Engineer: The target is the preprotein translocase subunit SecB from Streptococcus: MDKPVISLEKYEVDKINFSRTLTNEDKENGEAFDVSFSGGLTEDEKNGKVTISVTCIDKETFRKATVTVSGYFLINDTENIKEFLIVNGSAIIFPYVRSILSMVTSFDSETALLIPTVNILDIMKDKSEPK

The starting nanobody, numbered sequentially along its chain, is: QVQLVESGGGSVQAGGSLRLSCAASGYTLSRALVGWFRQAPGKEREGVAALFGGGGTTYYADSVKGRFTVSLDNAKNTVYLQMNSLKPEDTALYYCAALVPDLDDYTDVKITRYWGQGTQVTVSA

Predicted structure:
Amino acid sequence: MDKPVISLEKYEVDKINFSRTLTNEDKENGEAFDVSFSGGLTEDEKNGKVTISVTCIDKETFRKATVTVSGYFLINDTENIKEFLIVNGSAIIFPYVRSILSMVTSFDSETALLIPTVNILDIMKDKSEPK
Amino acid sequence: QVQLVESGGGSVQAGGSLRLSCAASGYTLSRALVGWFRQAPGKEREGVAALFGGGGTTYYADSVKGRFTVSLDNAKNTVYLQMNSLKPEDTALYYCAALVPDLDDYTDVKITRYWGQGTQVTVSA
Repeated sequence: MDKPVISLEKYEVDKINFSRTLTNEDKENGEAFDVSFSGGLTEDEKNGKVTISVTCIDKETFRKATVTVSGYFLINDTENIKEFLIVNGSAIIFPYVRSILSMVTSFDSETALLIPTVNILDIMKDKSEPK
Repeated sequence: QVQLVESGGGSVQAGGSLRLSCAASGYTLSRALVGWFRQAPGKEREGVAALFGGGGTTYYADSVKGRFTVSLDNAKNTVYLQMNSLKPEDTALYYCAALVPDLDDYTDVKITRYWGQGTQVTVSA
């Protein structure tokens, strides 16, 4: 009957980076979580792309991880699609980003480390400036 | 510009219920990622529940899953947090937040966060 407004056709993991060396900038200015979003639409607005990149810095263990994932979407309804794609497309692909981040940070150590669950709620909490 | 106003806080005994409201002006919440956060004295602010605008996907912190429900009323541009089976550890100042995408450069979407002033919830044993 009704088609969803957007459908995930595929996703690609663009980047996984893990390092146990923090730069001086990371140590001084690095945020625990930093998220960036990118969107793209074809001219006919029938196909869309959402890219999420998350960087996690853990200063206690001197670990930095970056995961970048792109989702490719079929668009069935173009009303307000720019906002819809960013918000809802991100919701669809964020679990992959979260899973990969969790996995990459759990390979480490002679004993298993329980890395805090990264989820959208934690990202919403992480503000850049107080008023 | 964008303003968020919380209401519905108060005092209640353990096991009770409260419903928080967050009314928005200056932006349509169905186009944002909307969430509820709380901060207890001496603790860091923590996320409680989130709702992805028009898509309806929700997230809940483990500590409130099954007890709290977030919802959006598009006609009133208001997000709600229904809190049931309240416990003393739910005592906190509750804030709503909206994460609004700035689409000026769609290849580098900036997110602006808007916060309400908070509403106090106190749960007595």

Analyst: All structures and binding effects here come from computation, not measurement.

Engineer: Does changing the binder's Gly35 to Glu, Gly55 to Ala, Tyr106 to Gln and Asp108 to Thr leave affinity intact?

Analyst: No, predicted affinity drops sharply, and no reliable pose remains. In the starting design, Tyr106 lies against the target's Gly39, Gly40, Lys82 and Ile86. Glutamine may cover that surface poorly, though any of the four changes could contribute.

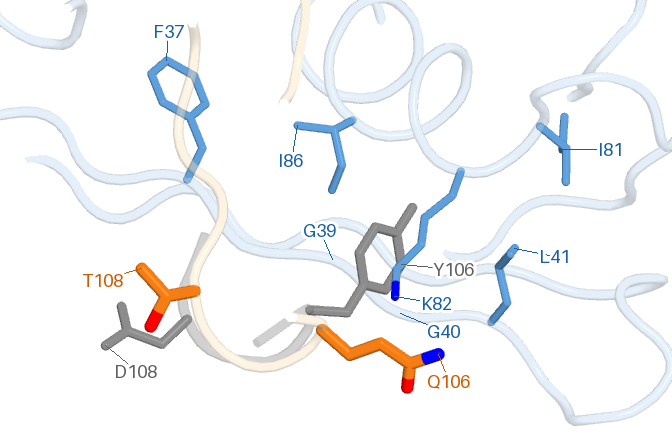
Tyr106 to Gln and Asp108 to Thr, with old side chains gray, new ones orange, and target residues, including Phe37, Gly39 and Ile86, blue. Throughout, dashed lines are the polar contacts of just the one model drawn; a bond that most other predictions lack is treated as absent in the text.

Engineer: Evaluate Leu103 to Trp, Val109 to Ile and Arg113 to Phe against the starting design.

Analyst: The variant probably underperforms it by far, with no dependable placement. Leu103 originally touches the target's Lys82 and Glu83, Val109 sits against its Phe37 and Ile86, and Arg113 hydrogen-bonds to its backbone. Added bulk or losing that bond could be responsible.

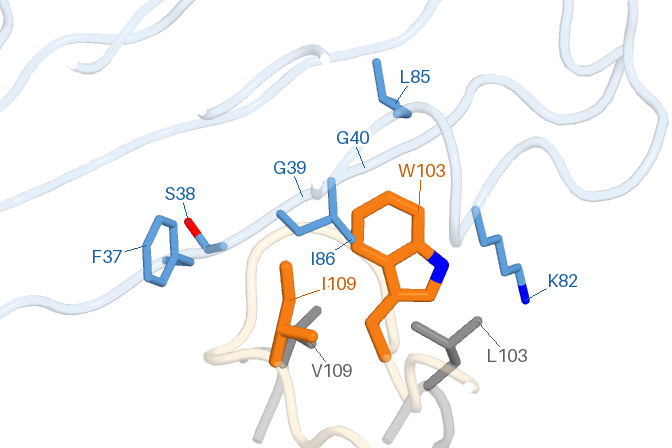
Leu103 to Trp and Val109 to Ile beside target Phe37, Lys82 and Ile86.

Engineer: How does binding shift, if at all, with Tyr27 to Arg, Gly55 to Arg, Tyr106 to Met and Thr107 to Pro?

Analyst: Predicted binding shifts far downward, and the pose becomes uncertain. The binder's Tyr106 pairs backbone to backbone with Gly39 in a target strand. Removing its ring and placing a rigid proline next door might disrupt that pairing.

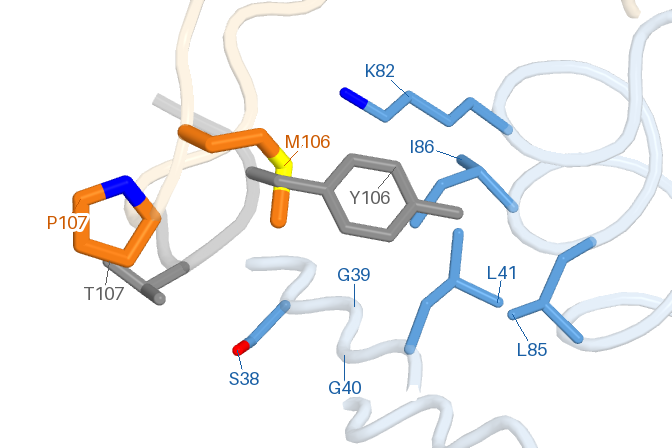
Tyr106 to Met and Thr107 to Pro, overlaid on the earlier pose near target Ser38, Gly39 and Ile86.

Engineer: Should Ala50 to Gly, Gly55 to Phe, Tyr106 to Phe and Thr107 to Ala be considered a gain-of-binding variant?

Analyst: Yes, it gains predicted binding and becomes the best design so far. Phe55 keeps glycine's backbone hydrogen bond to target Asn88 and adds packing there and on the target's hydrophobic Ile6, Phe84 and Ile92. Phe106 loses a hydrogen bond to target Lys82 but reaches target Leu41. Ala107 forms a backbone bond with target Ser38, while Gly50 largely releases target Leu121. More hydrophobic burial plausibly helps, though no change is isolated.

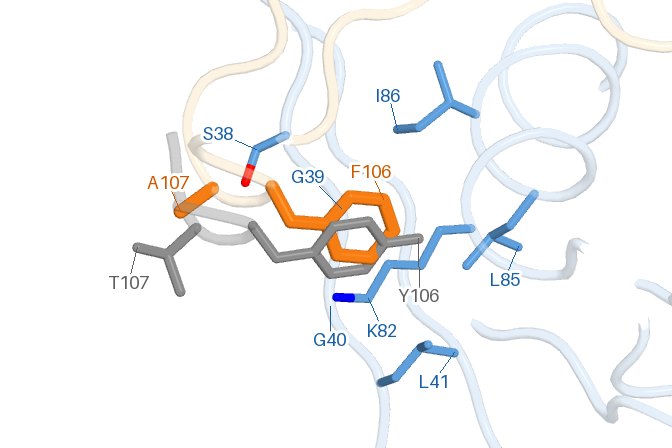
Tyr106 to Phe and Thr107 to Ala beside target Ser38, Gly39, Leu41 and Lys82.

Engineer: Building on that, what's the likely effect of Gly54 to Pro, Tyr59 to Phe and Arg113 to Tyr?

Analyst: Likely a loss in computed binding. Tyr113 makes new packing contacts but cannot replace arginine's salt bridge to target Asp126. Pro54 settles against target Phe84 and Asn88, while its neighbor Phe55 loses the bond to Asn88. Phe59 moves from target Thr117 to Val118. The lost polar contacts may outweigh the packing.

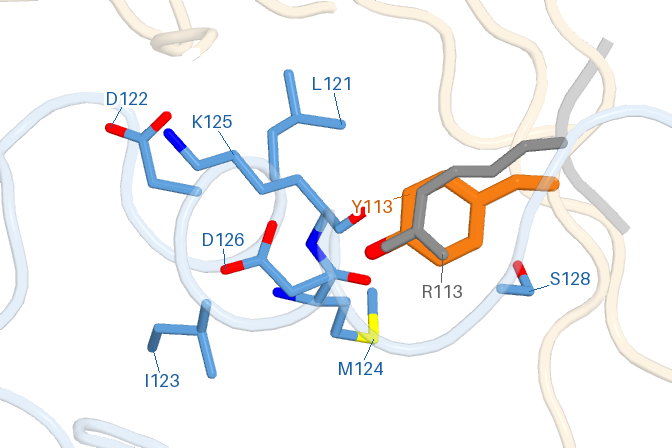
Arg113 to Tyr near target Met124, Lys125 and Asp126.

Engineer: Does affinity survive Arg31 to Lys, Gly50 to Asn, Leu103 to Ile and Phe106 to Lys?

Analyst: No, modelled affinity falls steeply. Unlike the ring it replaces, Lys106 finds no stable contact, and the binder's backbone bonds to target Phe37, Ser38 and Gly39 vanish. Lys31 also lacks arginine's salt bridge to target Glu83. Asn50 adds hydrogen bonds, but a charge at the largely nonpolar site of 106 may peel the CDR3 loop off the strand.

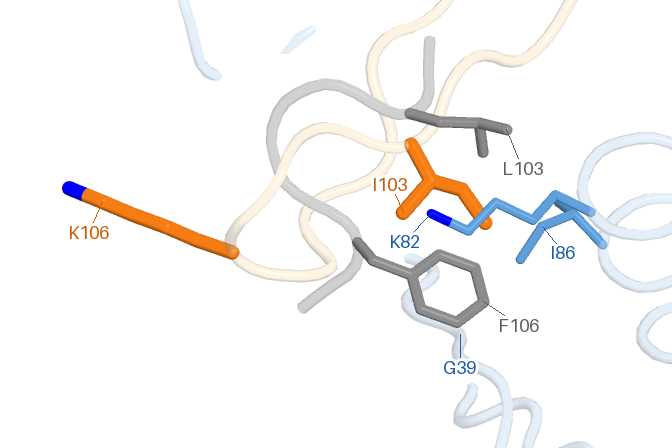
Phe106 to Lys and Leu103 to Ile near target Gly39, Lys82 and Ile86, with the old binder overlaid on the new pose.

Engineer: Compare Phe52 to Tyr, Gly53 to Asp and Gly54 to Lys with the best design so far.

Analyst: The variant is expected to underperform badly. Phe52 touches target Val87, Ala91 and Ile120, whereas Tyr52 keeps only Ile120. The pose moves, and binder Phe55 loses target Ile6 and its bond to Asn88. The hydroxyl may suit this nonpolar patch poorly, or the loop may need its flexible glycines.

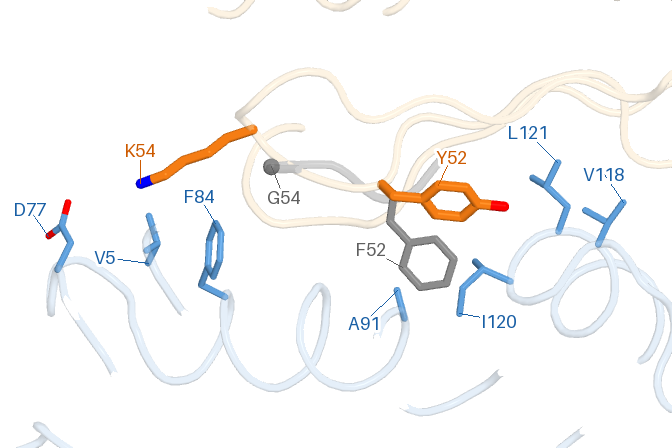
Phe52 to Tyr and Gly54 to Lys near target Phe84, Ala91 and Ile120.

Engineer: Can you tell me how binding shifts with Tyr27 to Leu, Phe106 to Tyr and Lys110 to Ile?

Analyst: It shifts far downward in the prediction, leaving no trustworthy pose. Previously, Lys110 rests against target Lys125 and Lys127, and Tyr27 only grazes target Glu83. The starting design accommodates Tyr106, so the contacts offer no clear explanation.

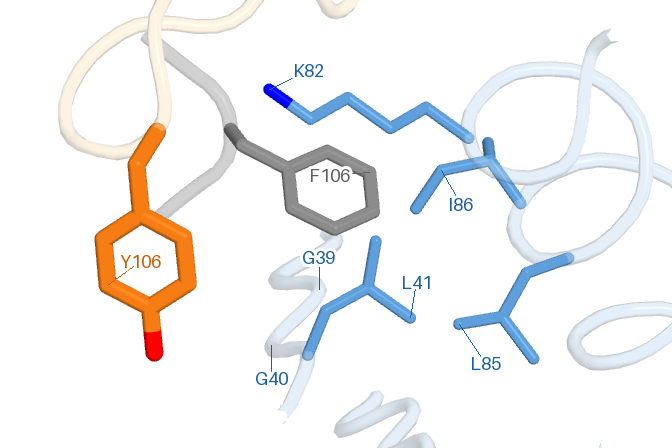
Phe106 to Tyr, overlaid on the earlier pose beside target Gly39, Leu41 and Lys82.

Engineer: Do Val34 to Ile, Pro101 to His and Val109 to Lys count as a gain in binding?

Analyst: No, a large loss is predicted, without a settled pose. Pro101 and Val109 cover a hydrophobic patch formed by the target's Phe37, Ile86 and Val87. Burying polar or charged replacements there is probably costly.

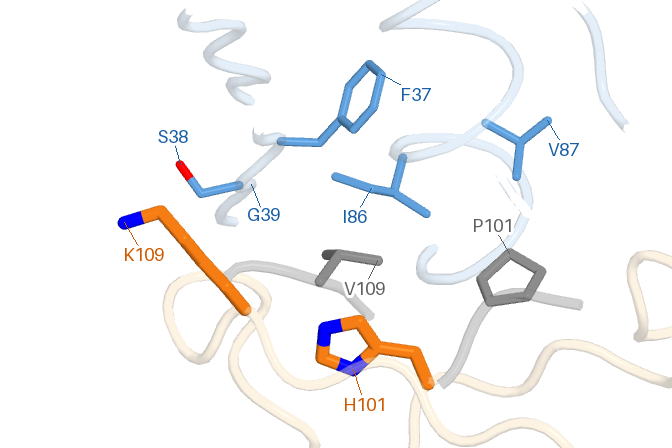
Val109 to Lys and Pro101 to His near target Phe37, Ile86 and Val87.

Engineer: What's the likely effect of Gly54 to Asn, Asp102 to Tyr and Ile111 to Thr?

Analyst: Likely a large loss in modelled binding, with the placement unresolved. Tyrosine removes the charge that pairs Asp102 with target Lys127, and threonine offers less nonpolar surface than Ile111 presents to target Met124. Either could matter.

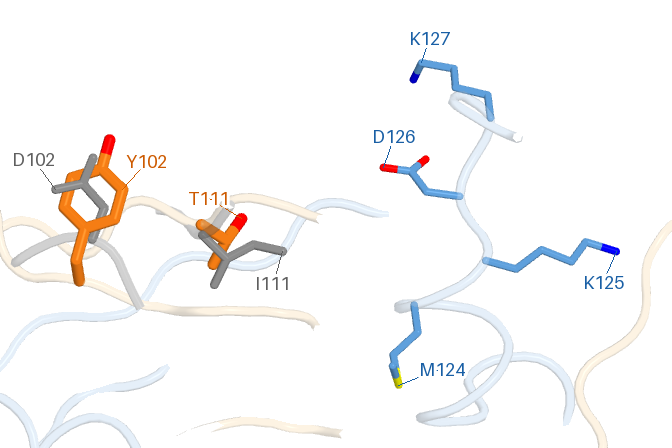
Ile111 to Thr and Asp102 to Tyr beside target Met124 and Lys127.

Engineer: Do Ser30 to Arg, Phe52 to Trp, Phe55 to Ala and Phe106 to Tyr leave affinity intact?

Analyst: Yes, predicted affinity is about the same, so the round four design stays. Ala55 gives up target Ile6, Phe84 and Ile92, but Trp52 adds target Ser90, and Arg30 newly engages target Phe84 and Asn88. Tyr106 trades target Leu41 for a hydrogen bond to Lys82. Gains and losses may cancel.

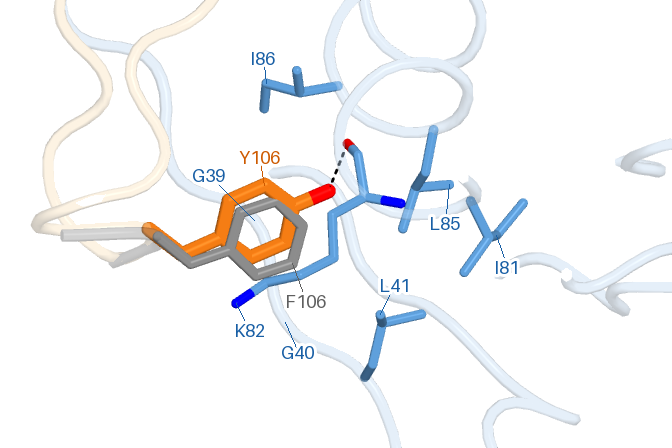
Phe106 to Tyr near target Gly39, Leu41, Lys82 and Ile86.

Engineer: Evaluate Tyr27 to Lys, Tyr59 to Leu and Val109 to Phe against the best design so far.

Analyst: The variant probably falls far short, and no convincing pose emerges. Val109 fits against target Phe37 and Ile86 while pairing with the strand's backbone, so phenylalanine may be too large. Replacing Tyr59, which touches target Thr117, could also hurt.

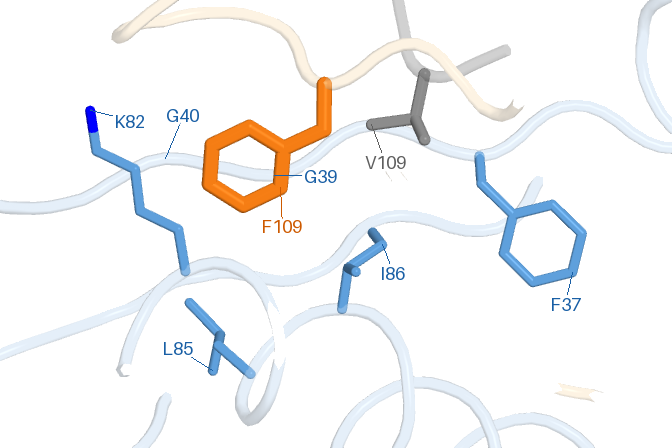
Val109 to Phe beside target Phe37, Gly39 and Ile86.

Engineer: Which way, if any, does binding shift with Phe55 to Leu, Leu99 to Ser, Phe106 to Tyr and Val109 to Met?

Analyst: Computed binding shifts strongly downward, and the binder cannot be placed reliably. All four original residues make hydrophobic contacts, including Leu99 with target Leu121. Small, polar serine would probably weaken that contact, and methionine may crowd the strand pairing.

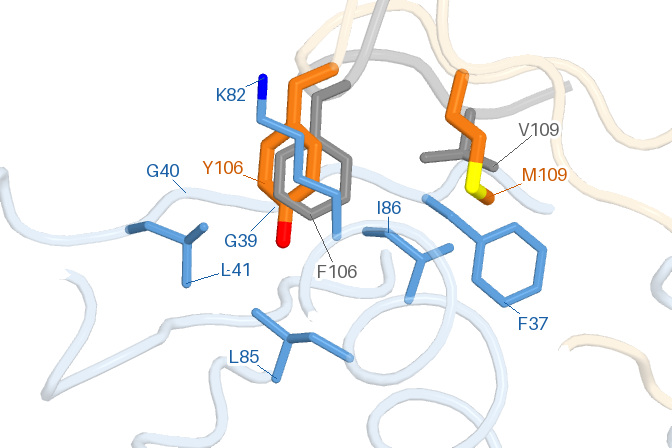
Phe106 to Tyr and Val109 to Met near target Phe37, Gly39 and Ile86.

Engineer: Is Arg31 to Asn, Phe52 to Trp and Ile111 to Phe a gain-of-binding variant?

Analyst: Yes, it gains predicted binding, and all three changes carry forward. Trp52 retains phenylalanine's contacts, adds target Ser90 and Phe94, and hydrogen-bonds to the backbone of target Val87, as its ring NH allows. Phe111 moves from the target's Met124 region to its Phe37. Asn31 loses the salt bridge to target Glu83 but touches Phe84. The larger rings plausibly fill the interface better.

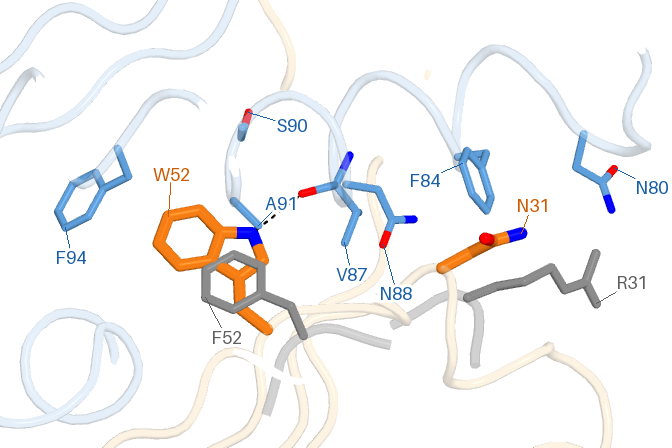
Phe52 to Trp and Arg31 to Asn near target Phe84, Val87, Ser90 and Phe94.

Engineer: From there, what's the likely effect of Trp52 to Tyr, Ala107 to Leu and Arg113 to Tyr?

Analyst: Likely a loss in predicted binding. Tyr52 lacks tryptophan's hydrogen bond and its contacts with target Ser90, Phe94 and Ile120. Leu107 loses the backbone bond to target Ser38, while Tyr113 stays against target Met124. Poorer filling at 52 is one reasonable explanation.

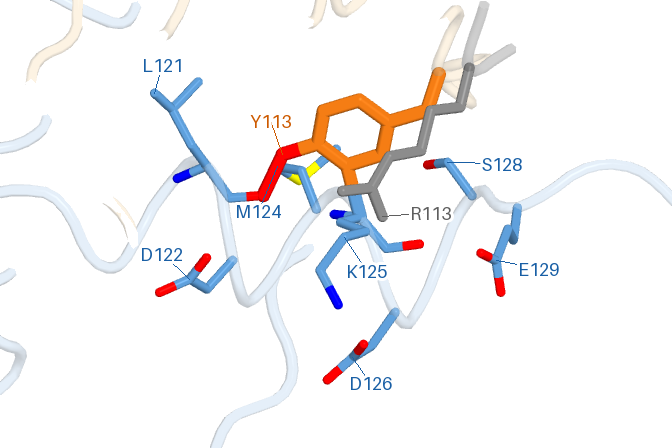
Arg113 to Tyr beside target Leu121, Met124 and Lys125.

Engineer: Does affinity stay intact with Leu33 to Ile, Gly50 to Leu and Leu103 to Asp?

Analyst: Predicted affinity actually increases, and these changes are kept. Where glycine makes almost no contact, Leu50 reaches target Thr117 and Ile120. Elsewhere, binder Arg45 gains a salt bridge to target Asp122, and Trp52 a hydrogen bond to target Ser90. These gains may outweigh Ile33 withdrawing from target Val87 and Ile120, and Asp103 sitting near the target's similarly charged Glu83.

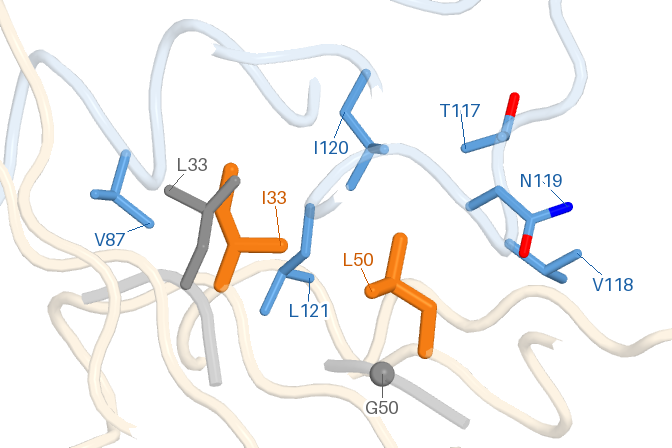
Leu33 to Ile and Gly50 to Leu near target Val87, Thr117 and Ile120.

Engineer: Which design is best overall?

Analyst: The one combining rounds four, fourteen and sixteen. It has a confidently modelled interface and is predicted to bind far better than the start: QVQLVESGGGSVQAGGSLRLSCAASGYTLSNAIVGWFRQAPGKEREGVALLWGGFGTTYYADSVKGRFTVSLDNAKNTVYLQMNSLKPEDTALYYCAALVPDDDDFADVKFTRYWGQGTQVTVSA

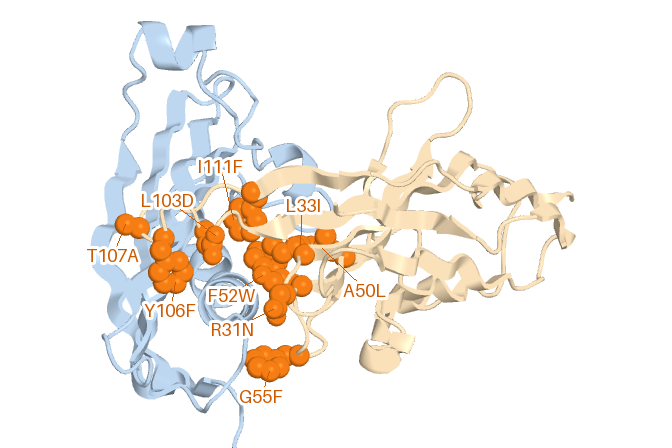
The final complex, with the target pale blue, the binder pale orange and side chains that differ from the start as orange spheres.

Engineer: What does this target want from a binder?

Analyst: The predictions favor hydrophobic coverage of its helices by the binder's CDR2 loop: Trp52 against target Val87, Ala91 and Phe94, Phe55 against target Phe84, Ile92 and nearby Ile6, and Leu50 beside target Ile120. They also favor CDR3 pairing with the target's strand at Gly39 and Phe37, using an aromatic ring at binder position 106 and a compact valine at 109. The binder's Leu99, Pro101 and Phe111 extend the nonpolar surface, while its Arg45, Asp102 and Arg113 meet opposite charges on target Asp122, Lys127 and Glu129.

They disfavor designs that remove the ring at 106, replace Val109, put tyrosine at 52 or make 113 aromatic. Because the changes always come in groups, each preference remains an inference.